# Antibody Fv variants against a DUF1830 domain-containing protein

Target, a DUF1830 domain-containing protein from unclassified Pseudanabaena: MSKRCLCQYRNLERSVRVVRAASDKNCYIERSVFPQQYFVFWATRDTTLEVFSSLSAHLLLEDRISCDRLEVGEGDRDVF

Starting Fv (heavy chain H: and light chain L:, each numbered sequentially): VH: EVQLQQSGAELVKPGASVKLSCTASGFTYNNYFIHWVKQRPEKGLEWIGRIIMGFDYTKYDPKFQDKATITADTSSNTAYLQLSSLTSEDTAVYYCAGREGGSLFYWGQGTTLTVSS VL: DIQMTQSPASLSASVGETVTITCRASGNINFSVAWYQQKQGKSPQLLVYNADNLADGVPSRFSGSGSGTQYSLKINSLQPEDFGSYYCQHDSNGRLTFGGGTKLEIK

The two are predicted to dock like this:
Amino acid sequence: MSKRCLCQYRNLERSVRVVRAASDKNCYIERSVFPQQYFVFWATRDTTLEVFSSLSAHLLLEDRISCDRLEVGEGDRDVF
Amino acid sequence: EVQLQQSGAELVKPGASVKLSCTASGFTYNNYFIHWVKQRPEKGLEWIGRIIMGFDYTKYDPKFQDKATITADTSSNTAYLQLSSLTSEDTAVYYCAGREGGSLFYWGQGTTLTVSS
Amino acid sequence: DIQMTQSPASLSASVGETVTITCRASGNINFSVAWYQQKQGKSPQLLVYNADNLADGVPSRFSGSGSGTQYSLKINSLQPEDFGSYYCQHDSNGRLTFGGGTKLEIK
């Protein structure tokens, strides 16, 4: 079983984003994320988070983000 | 409805440490943010740091990295703020606040800390 | 690091007047601004988030606006309960920064 990490995604856009992810275990994550909202979730490092905009009842793929780039940092203090 | 209940007022001597608490109820999700904010009367609001409840990760303002330690007890939905090496500069009201949407929607009632000889 | 400069520091106005409070960021903050009201002796309360979204239960006489580095809170037709302090706040990648505050006094 692949090691999971805690990830966070922040919607930096002015409109809602729908995010989707699946792993080799067929887990399905789908969530609406409002502007400036954080979404915290578990994923393997090699999971891809697909980011969609919602326009006129359609979803348009805007981005694919590897979840290792979304990992919440370790420890109780900022590294910088 | 989300509610944040903070511990009572503290009167402590310089050089001591204190641990303030904030107990949350009513959040829909298991992983949510608790922020700590300091307010001295003439200084406005200062962000201290935050913790992701359910996952022991914190982030601090650099000004507070050597002053403050934020921890949590997930089983009791309680976040803690420990302040060390207290001085008169630490006299303030301390708030905890919960995040929803793009900002801090929920605030505790505040805990007054007085550091006095 | 982003600095938030809030103006004015204090403001006196009469019931029924319209006032505007401004926050200027040291760099582009891309609408990541919230506004809070704090009445004396009370906790802050969220008024506006994402620059112009009104929080639930906030009267429509409050509005937020702005882009880039400059953002404003406008209060139309001031009411006696609007007396208090107001703060802007930016979230820079999980690090929060508050403006210095504006004390609004009703004449």
């Amino acid at each position: 079983m692949s090691k999971r990490c805690l990830c966070q995604y922040r919607n930096l856009e002015r409109s809602v984003r729908v995010v989707r992810a699946a792993s080799d275990k067929n887990c399905y994550i789908e969530r609406s994320v409002f502007p400036q909202q954080y979404f915290v979730f578990w994923a393997t490092r090699d999971t891809t988070l697909e980011v969609f905009s919602s326009l006129s009842a359609h979803l348009l793929l805007e981005d694919r983000i590897s979840c290792d780039r979304l990992e919440v940092g370790e420890g109780d203090r900022d590294v910088f | 409805e989300v509610q944040l209940q903070q511990s009572g007022a503290e009167l402590v001597k310089p050089g001591a440490s204190v641990k303030l608490s904030c107990t949350a109820s009513g959040f829909t999700y298991n992983n949510y943010f608790i922020h700590w904010v300091k307010q001295r009367p003439e200084k406005g609001l200062e962000w201290i740091g935050r913790i992701i409840m359910g996952f022991d990760y914190t982030k601090y303002d650099p000004k507070f990295q050597d002053k403050a330690t934020i921890t949590a007890d997930t089983s009791s939905n309680t976040a803690y703020l420990q302040l060390s090496s207290l001085t008169s500069e630490d006299t303030a009201v301390y708030y905890c606040a919960g995040r929803e949407g793009g900002s801090l929607f929920y605030w505790g009632q505040g805990t007054t800390l007085t550091v006095s000889s | 690091d982003i600095q938030m400069t809030q103006s004015p520091a204090s403001l006196s106005a009469s019931v029924g007047e319209t006032v505007t409070i401004t926050c200027r960021a040291s760099g582009n903050i891309n609408f990541s601004v919230a506004w809070y009201q704090q009445k004396q002796g009370k906790s802050p309360q969220l008024l506006v988030y994402n620059a112009d979204n009104l929080a639930d239960g906030v009267p429509s006489r409050f509005s937020g606006s702005g882009s880039g580095t400059q953002y404003s809170l406008k209060i139309n037709s001031l009411q006696p309960e609007d007396f208090g302090s107001y703060y802007c706040q930016h979230d820079s990648n999980g690090r929060l920064t508050f403006g210095g505050g504006t004390k609004l006094e009703i004449k």

All structures were modeled, and the binding effects estimated from them have not been tested experimentally.

## The heavy-chain loops and CDR-L3

For the H:N31V/H:Y57G/H:T58E variant, predicted binding deteriorated. In the parent, H:N31 grazed target V40, H:Y57 packed against V72, and H:T58 lay loosely beside D76, R77 and D78. The variant could not be placed with confidence. Removing the ring or bringing a glutamate near two aspartates may have hurt, but the changes were not separated.

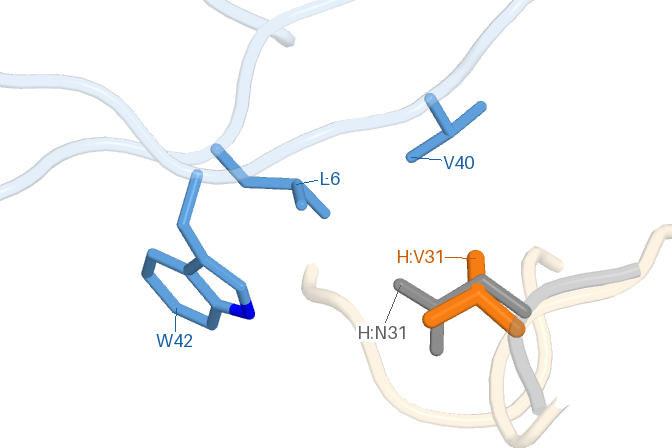
H:N31V laid onto the parent's pose near target L6, V40 and W42, with the old side chain gray, the new one orange and target residues blue. Here and below, any dashes link polar atoms that lie close in one sampled model; the text counts only contacts that most of the models share.

Under L:G94Y, the computed affinity moved downward. The backbone of this CDR-L3 glycine had hydrogen-bonded to target Y38, and the tyrosine variant had no reliable pose. A large ring may not fit where the loop approaches the target so closely.

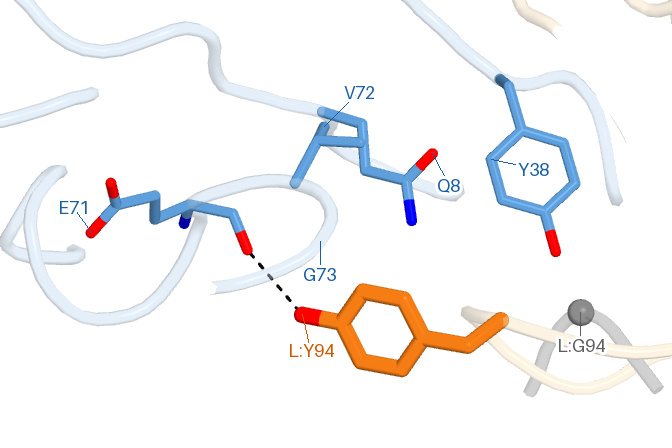
L:G94Y with target Q8, Y38 and V72.

H:T58S/H:R99Q/L:A51Q greatly strengthened the modeled interaction and became the parent. In CDR-L2, L:Q51 formed a hydrogen bond to target R14 where alanine had made no steady contact. H:S58 only brushed V79, and H:Q99 touched Y38 more lightly than arginine had. Elsewhere, H:I52 gained packing on V40 and L:F31 on L12 and E13, while L:N50 lost its packing on Q36. The new bond was a plausible contributor, though no single change could be credited.

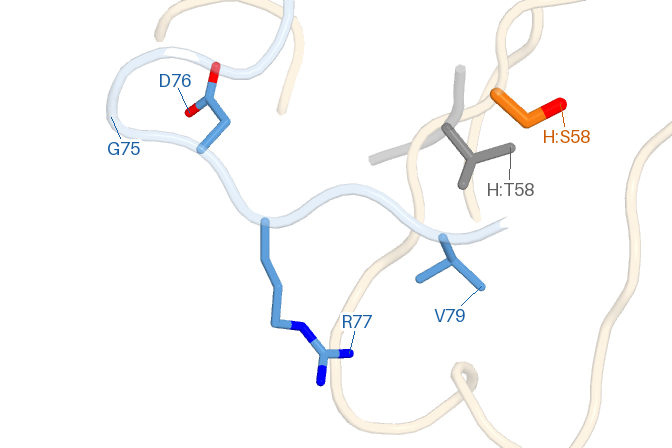
H:T58S with target D76, R77 and V79.

## CDR-L1 and the third loops

Variant L:N30G had a higher predicted affinity than the parent and replaced it. The CDR-L1 asparagine had hydrogen-bonded to the backbone of target L12, whereas glycine made no steady contact. The contacts did not explain the gain; glycine's freedom may have helped the loop settle around neighboring L:F31.

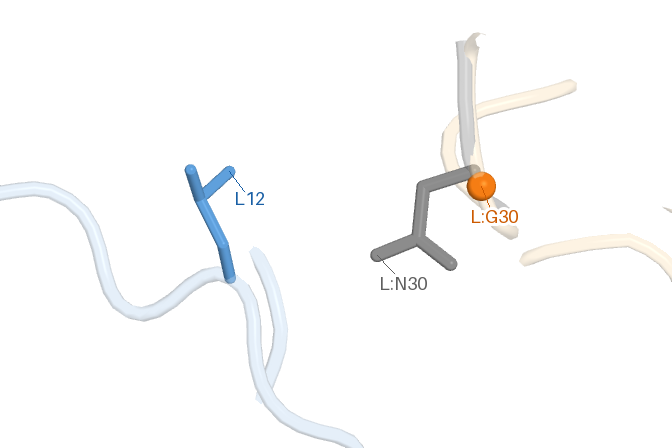
L:N30G beside target L12.

H:G101S, in CDR-H3, tended to leave modeled binding alone. Glycine had skimmed target Q36, Q37 and Y38, and serine similarly skimmed P35, Q36 and Q37. L:N50 regained its packing on Q36 without evident benefit, and the parent was kept.

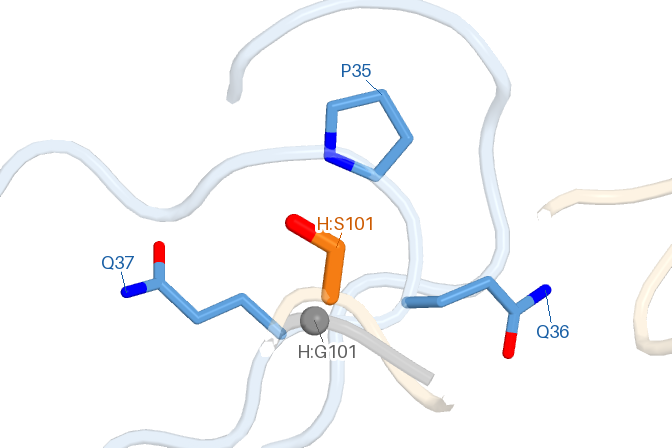
H:G101S with target P35, Q36 and Q37.

L:R95N left predicted binding about the same and was not carried forward. Neither residue at this CDR-L3 position held a steady contact with the target, which probably explained why losing the charge mattered little.

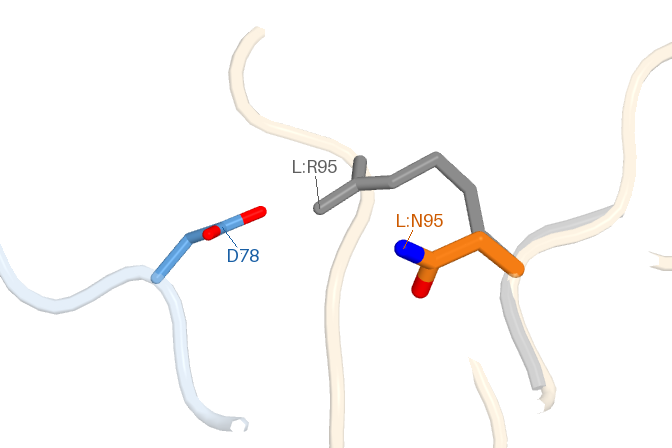
L:R95N with target D78.

For the H:F55N/H:G101Y/L:D91N variant, expected binding deteriorated sharply, and no dependable pose emerged. In the parent, H:F55 covered target L6, V40 and W42, while H:G101 made only glancing contacts. L:D91 formed a salt bridge and a backbone hydrogen bond to R10, hydrogen-bonded to Y38, and packed against both. Neutral asparagine cannot form that salt bridge, making it a suspect, though it was not tested alone.

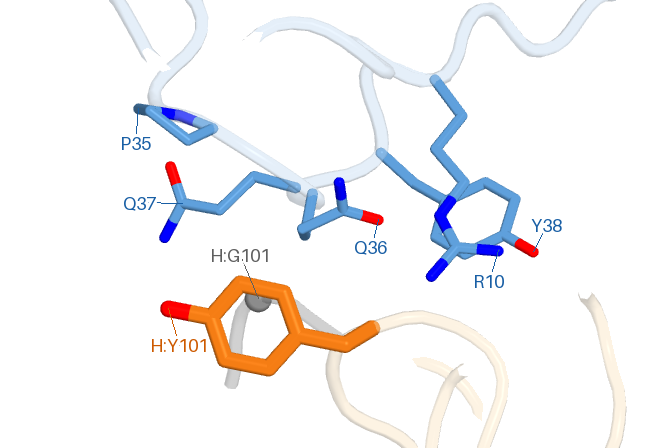
H:G101Y with target R10, Q36, Q37 and Y38.

Under H:G102N, the predicted affinity moved downward. The CDR-H3 glycine had shared a backbone-to-backbone hydrogen bond with target Q36. Asparagine instead packed on Q36 and made a different hydrogen bond to it. Those contacts did not account for the decline, though a conformation easier for glycine might have.

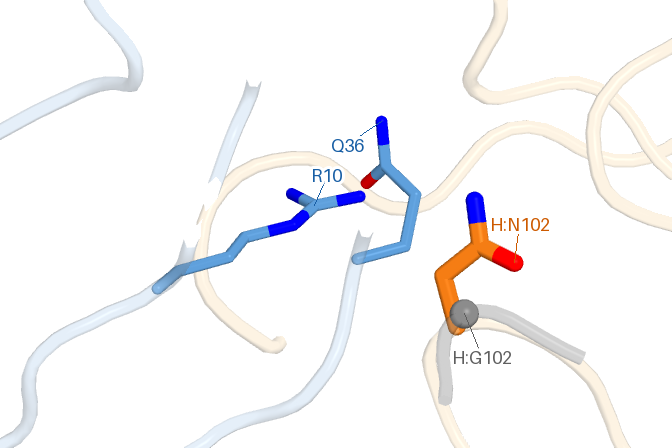
H:G102N with target R10 and Q36.

## CDR-H2 and the contacts around target R10

H:F55L/H:Y57T weakened the modeled interaction. The two CDR-H2 rings had together covered target L6, V40, W42 and V72. Leucine reached only L6 and threonine only V72, and H:I52 lost its packing on V40. This particular pair may have fitted the hydrophobic patch less well, but size alone was not shown to be the cause.

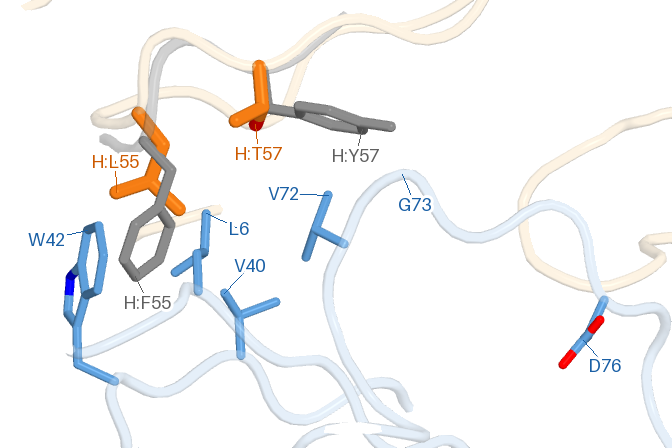
H:F55L/H:Y57T with target L6, V40, W42 and V72.

Variant H:F55N/L:S92Y/L:G94D had a much lower computed affinity than the parent. H:N55 kept only the L6 contact, and L:Y92 grazed target R10 as serine had. L:D94 hydrogen-bonded to Q8 and Y38, replacing glycine's backbone bond to Y38. H:N31 gained packing on V40, but H:I52 lost it, L:Q51 lost its bond to R14, and L:D91 stopped packing on Y38. Such scattered losses suggested a shifted fit, with no one change identifiably responsible.

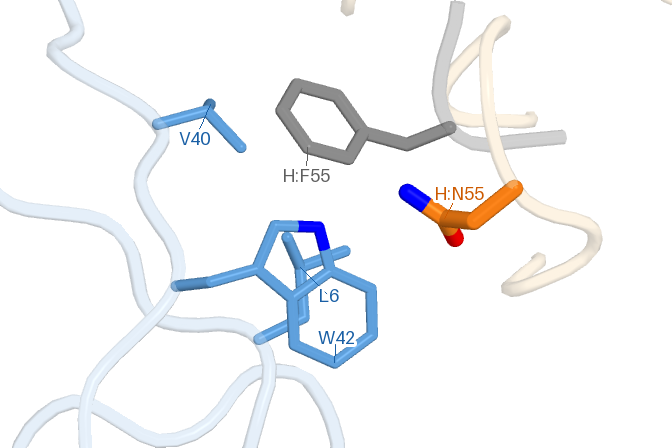
H:F55N with target L6, V40 and W42.

L:D91E tended to worsen predicted binding severely. Glutamate kept the salt bridge to target R10 and both contacts with Y38, but lost the backbone hydrogen bond and the packing on R10. The contacts of H:I52 with V40 and L:N93 with Q8 also disappeared. Since the charge was conserved, the extra methylene probably upset the spacing between CDR-L3 and the target.

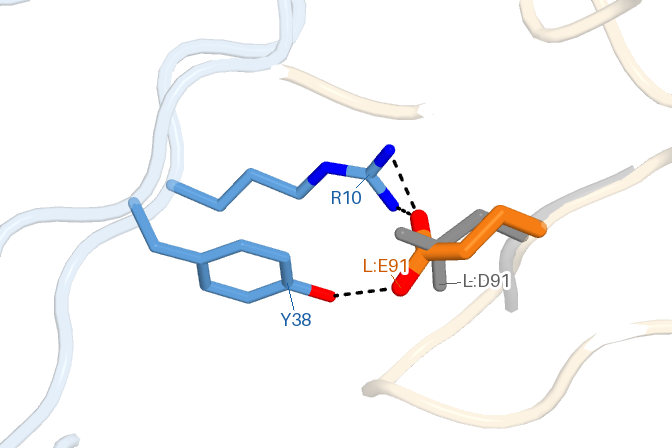
L:D91E with target R10 and Y38.

H:F55T/H:Y57N strengthened predicted binding and became the parent. H:T55 retained target L6 but gave up V40 and W42, while H:N57 packed on both L6 and V72, as tyrosine had. H:N31 gained packing on V40, and H:G102 lost its backbone bond to Q36. Unlike the leucine and threonine pair, this one preserved both contacts at position 57 and kept H:I52 on V40. That might explain the contrast between the pairs, though not clearly the gain over the rings.

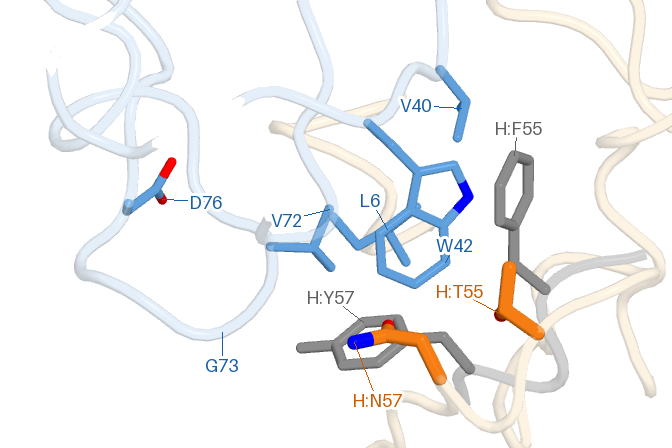
H:F55T/H:Y57N with target L6, V40, W42 and V72.

For the H:N31Y/L:D91E/L:S92P variant, modeled binding deteriorated greatly. H:Y31 kept the packing on target V40 and added a hydrogen bond to W42, while H:Y29 gained contacts with R31 and Q37. L:P92, like serine, only brushed R10. L:E91 kept aspartate's polar bonds this time but again failed to pack on R10. Also lost were H:I52 on V40, H:N57 on L6, and the L:S32 hydrogen bond to R10. The result was consistent with L:D91E alone, though the other changes could have contributed.

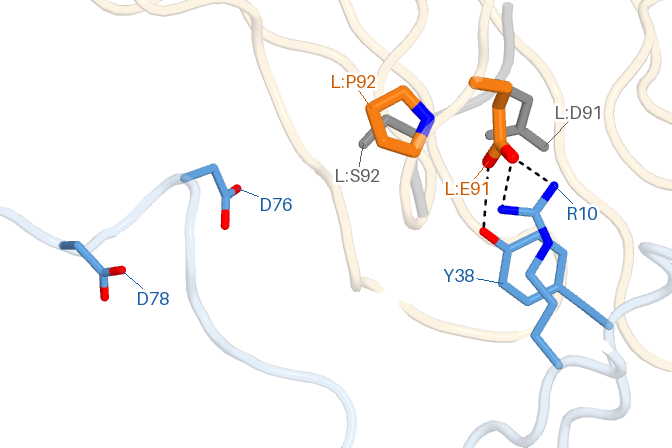
L:D91E/L:S92P with target R10 and Y38.

## The surface around target Y38

Under H:F33I/H:I52S, the predicted affinity moved far downward. H:F33 in CDR-H1 had packed against target Y38 and V40, and H:I52 in CDR-H2 against V40. The variant yielded no trustworthy pose. Shrinking both side chains and making one polar probably removed hydrophobic cover from this strand, though their separate roles remained unresolved.

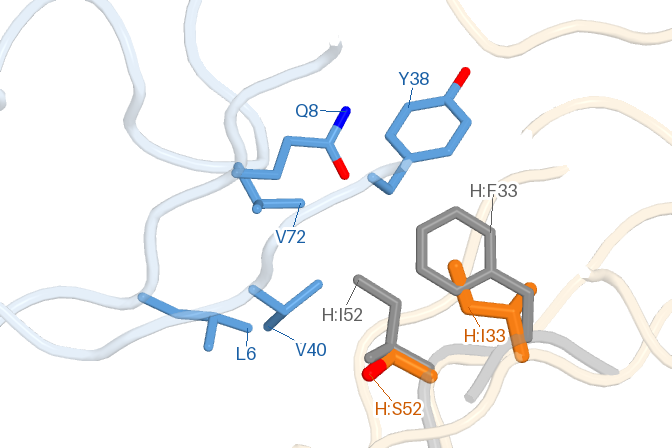
H:F33I/H:I52S laid onto the parent's pose near target Y38 and V40.

H:G101Y left the modeled interaction essentially alone and was not kept. Tyrosine packed on target F34 and Q37 in place of glycine's light contacts, and H:G102 recovered its backbone bond to Q36. The position evidently had room for a ring, which pointed toward the other changes in the earlier H:F55N/H:G101Y/L:D91N variant, although the parent had differed.

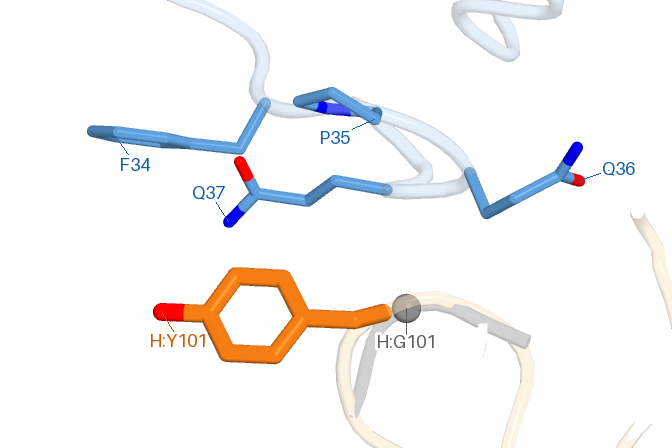
H:G101Y with target F34, P35, Q36 and Q37.

Variant L:D91W had a far lower predicted affinity than the parent. Aspartate had engaged both target R10 and Y38, whereas the tryptophan variant could not be positioned reliably. A bulky, uncharged ring cannot supply the salt bridge and probably crowded the site.

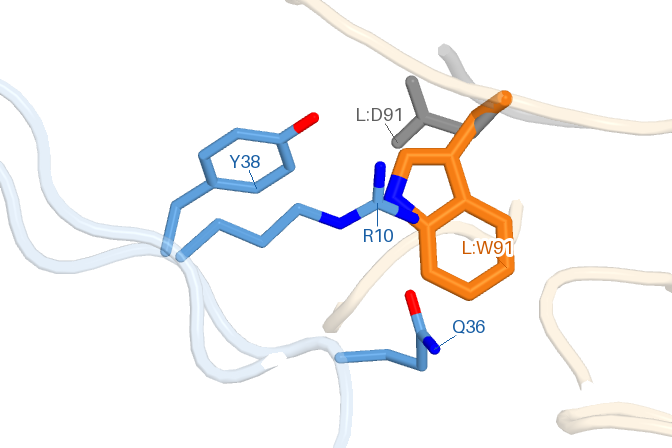
L:D91W laid onto the parent's pose near target R10, Q36 and Y38.

## The overall interface

The best design carried H:F55T/H:Y57N/H:T58S/H:R99Q/L:N30G/L:A51Q. It was predicted to bind far better than the start, with moderate confidence in its modeled interface.

Its sequence: VH: EVQLQQSGAELVKPGASVKLSCTASGFTYNNYFIHWVKQRPEKGLEWIGRIIMGTDNSKYDPKFQDKATITADTSSNTAYLQLSSLTSEDTAVYYCAGQEGGSLFYWGQGTTLTVSS VL: DIQMTQSPASLSASVGETVTITCRASGNIGFSVAWYQQKQGKSPQLLVYNQDNLADGVPSRFSGSGSGTQYSLKINSLQPEDFGSYYCQHDSNGRLTFGGGTKLEIK

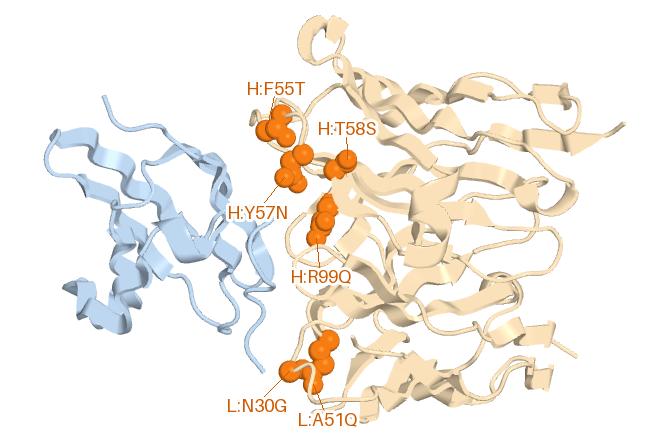
The whole final complex, with the target pale blue, the binder pale orange and side chains that differ from the start as orange spheres.

The predictions favored a short acidic side chain at L:D91, engaging target R10 and Y38, with L:S32 also bonding to R10. At R14 they favored the polar pair L:Q51 and L:D52, supplying a hydrogen bond and a salt bridge, with aromatic L:F31 packed alongside. On the heavy chain they favored hydrophobic H:F33 and H:I52 over the Y38 and V40 surface, and the compact polar pair H:T55 and H:N57 against L6 and V72.

Glycine was preferred to the alternatives tried at L:30, L:94 and H:102, while H:101 and L:95 tolerated change without benefit. The models argued against lengthening or neutralizing L:D91, adding bulk at L:G94, or shrinking H:F33 and H:I52 together. Extra contacts alone did not reliably improve predicted binding.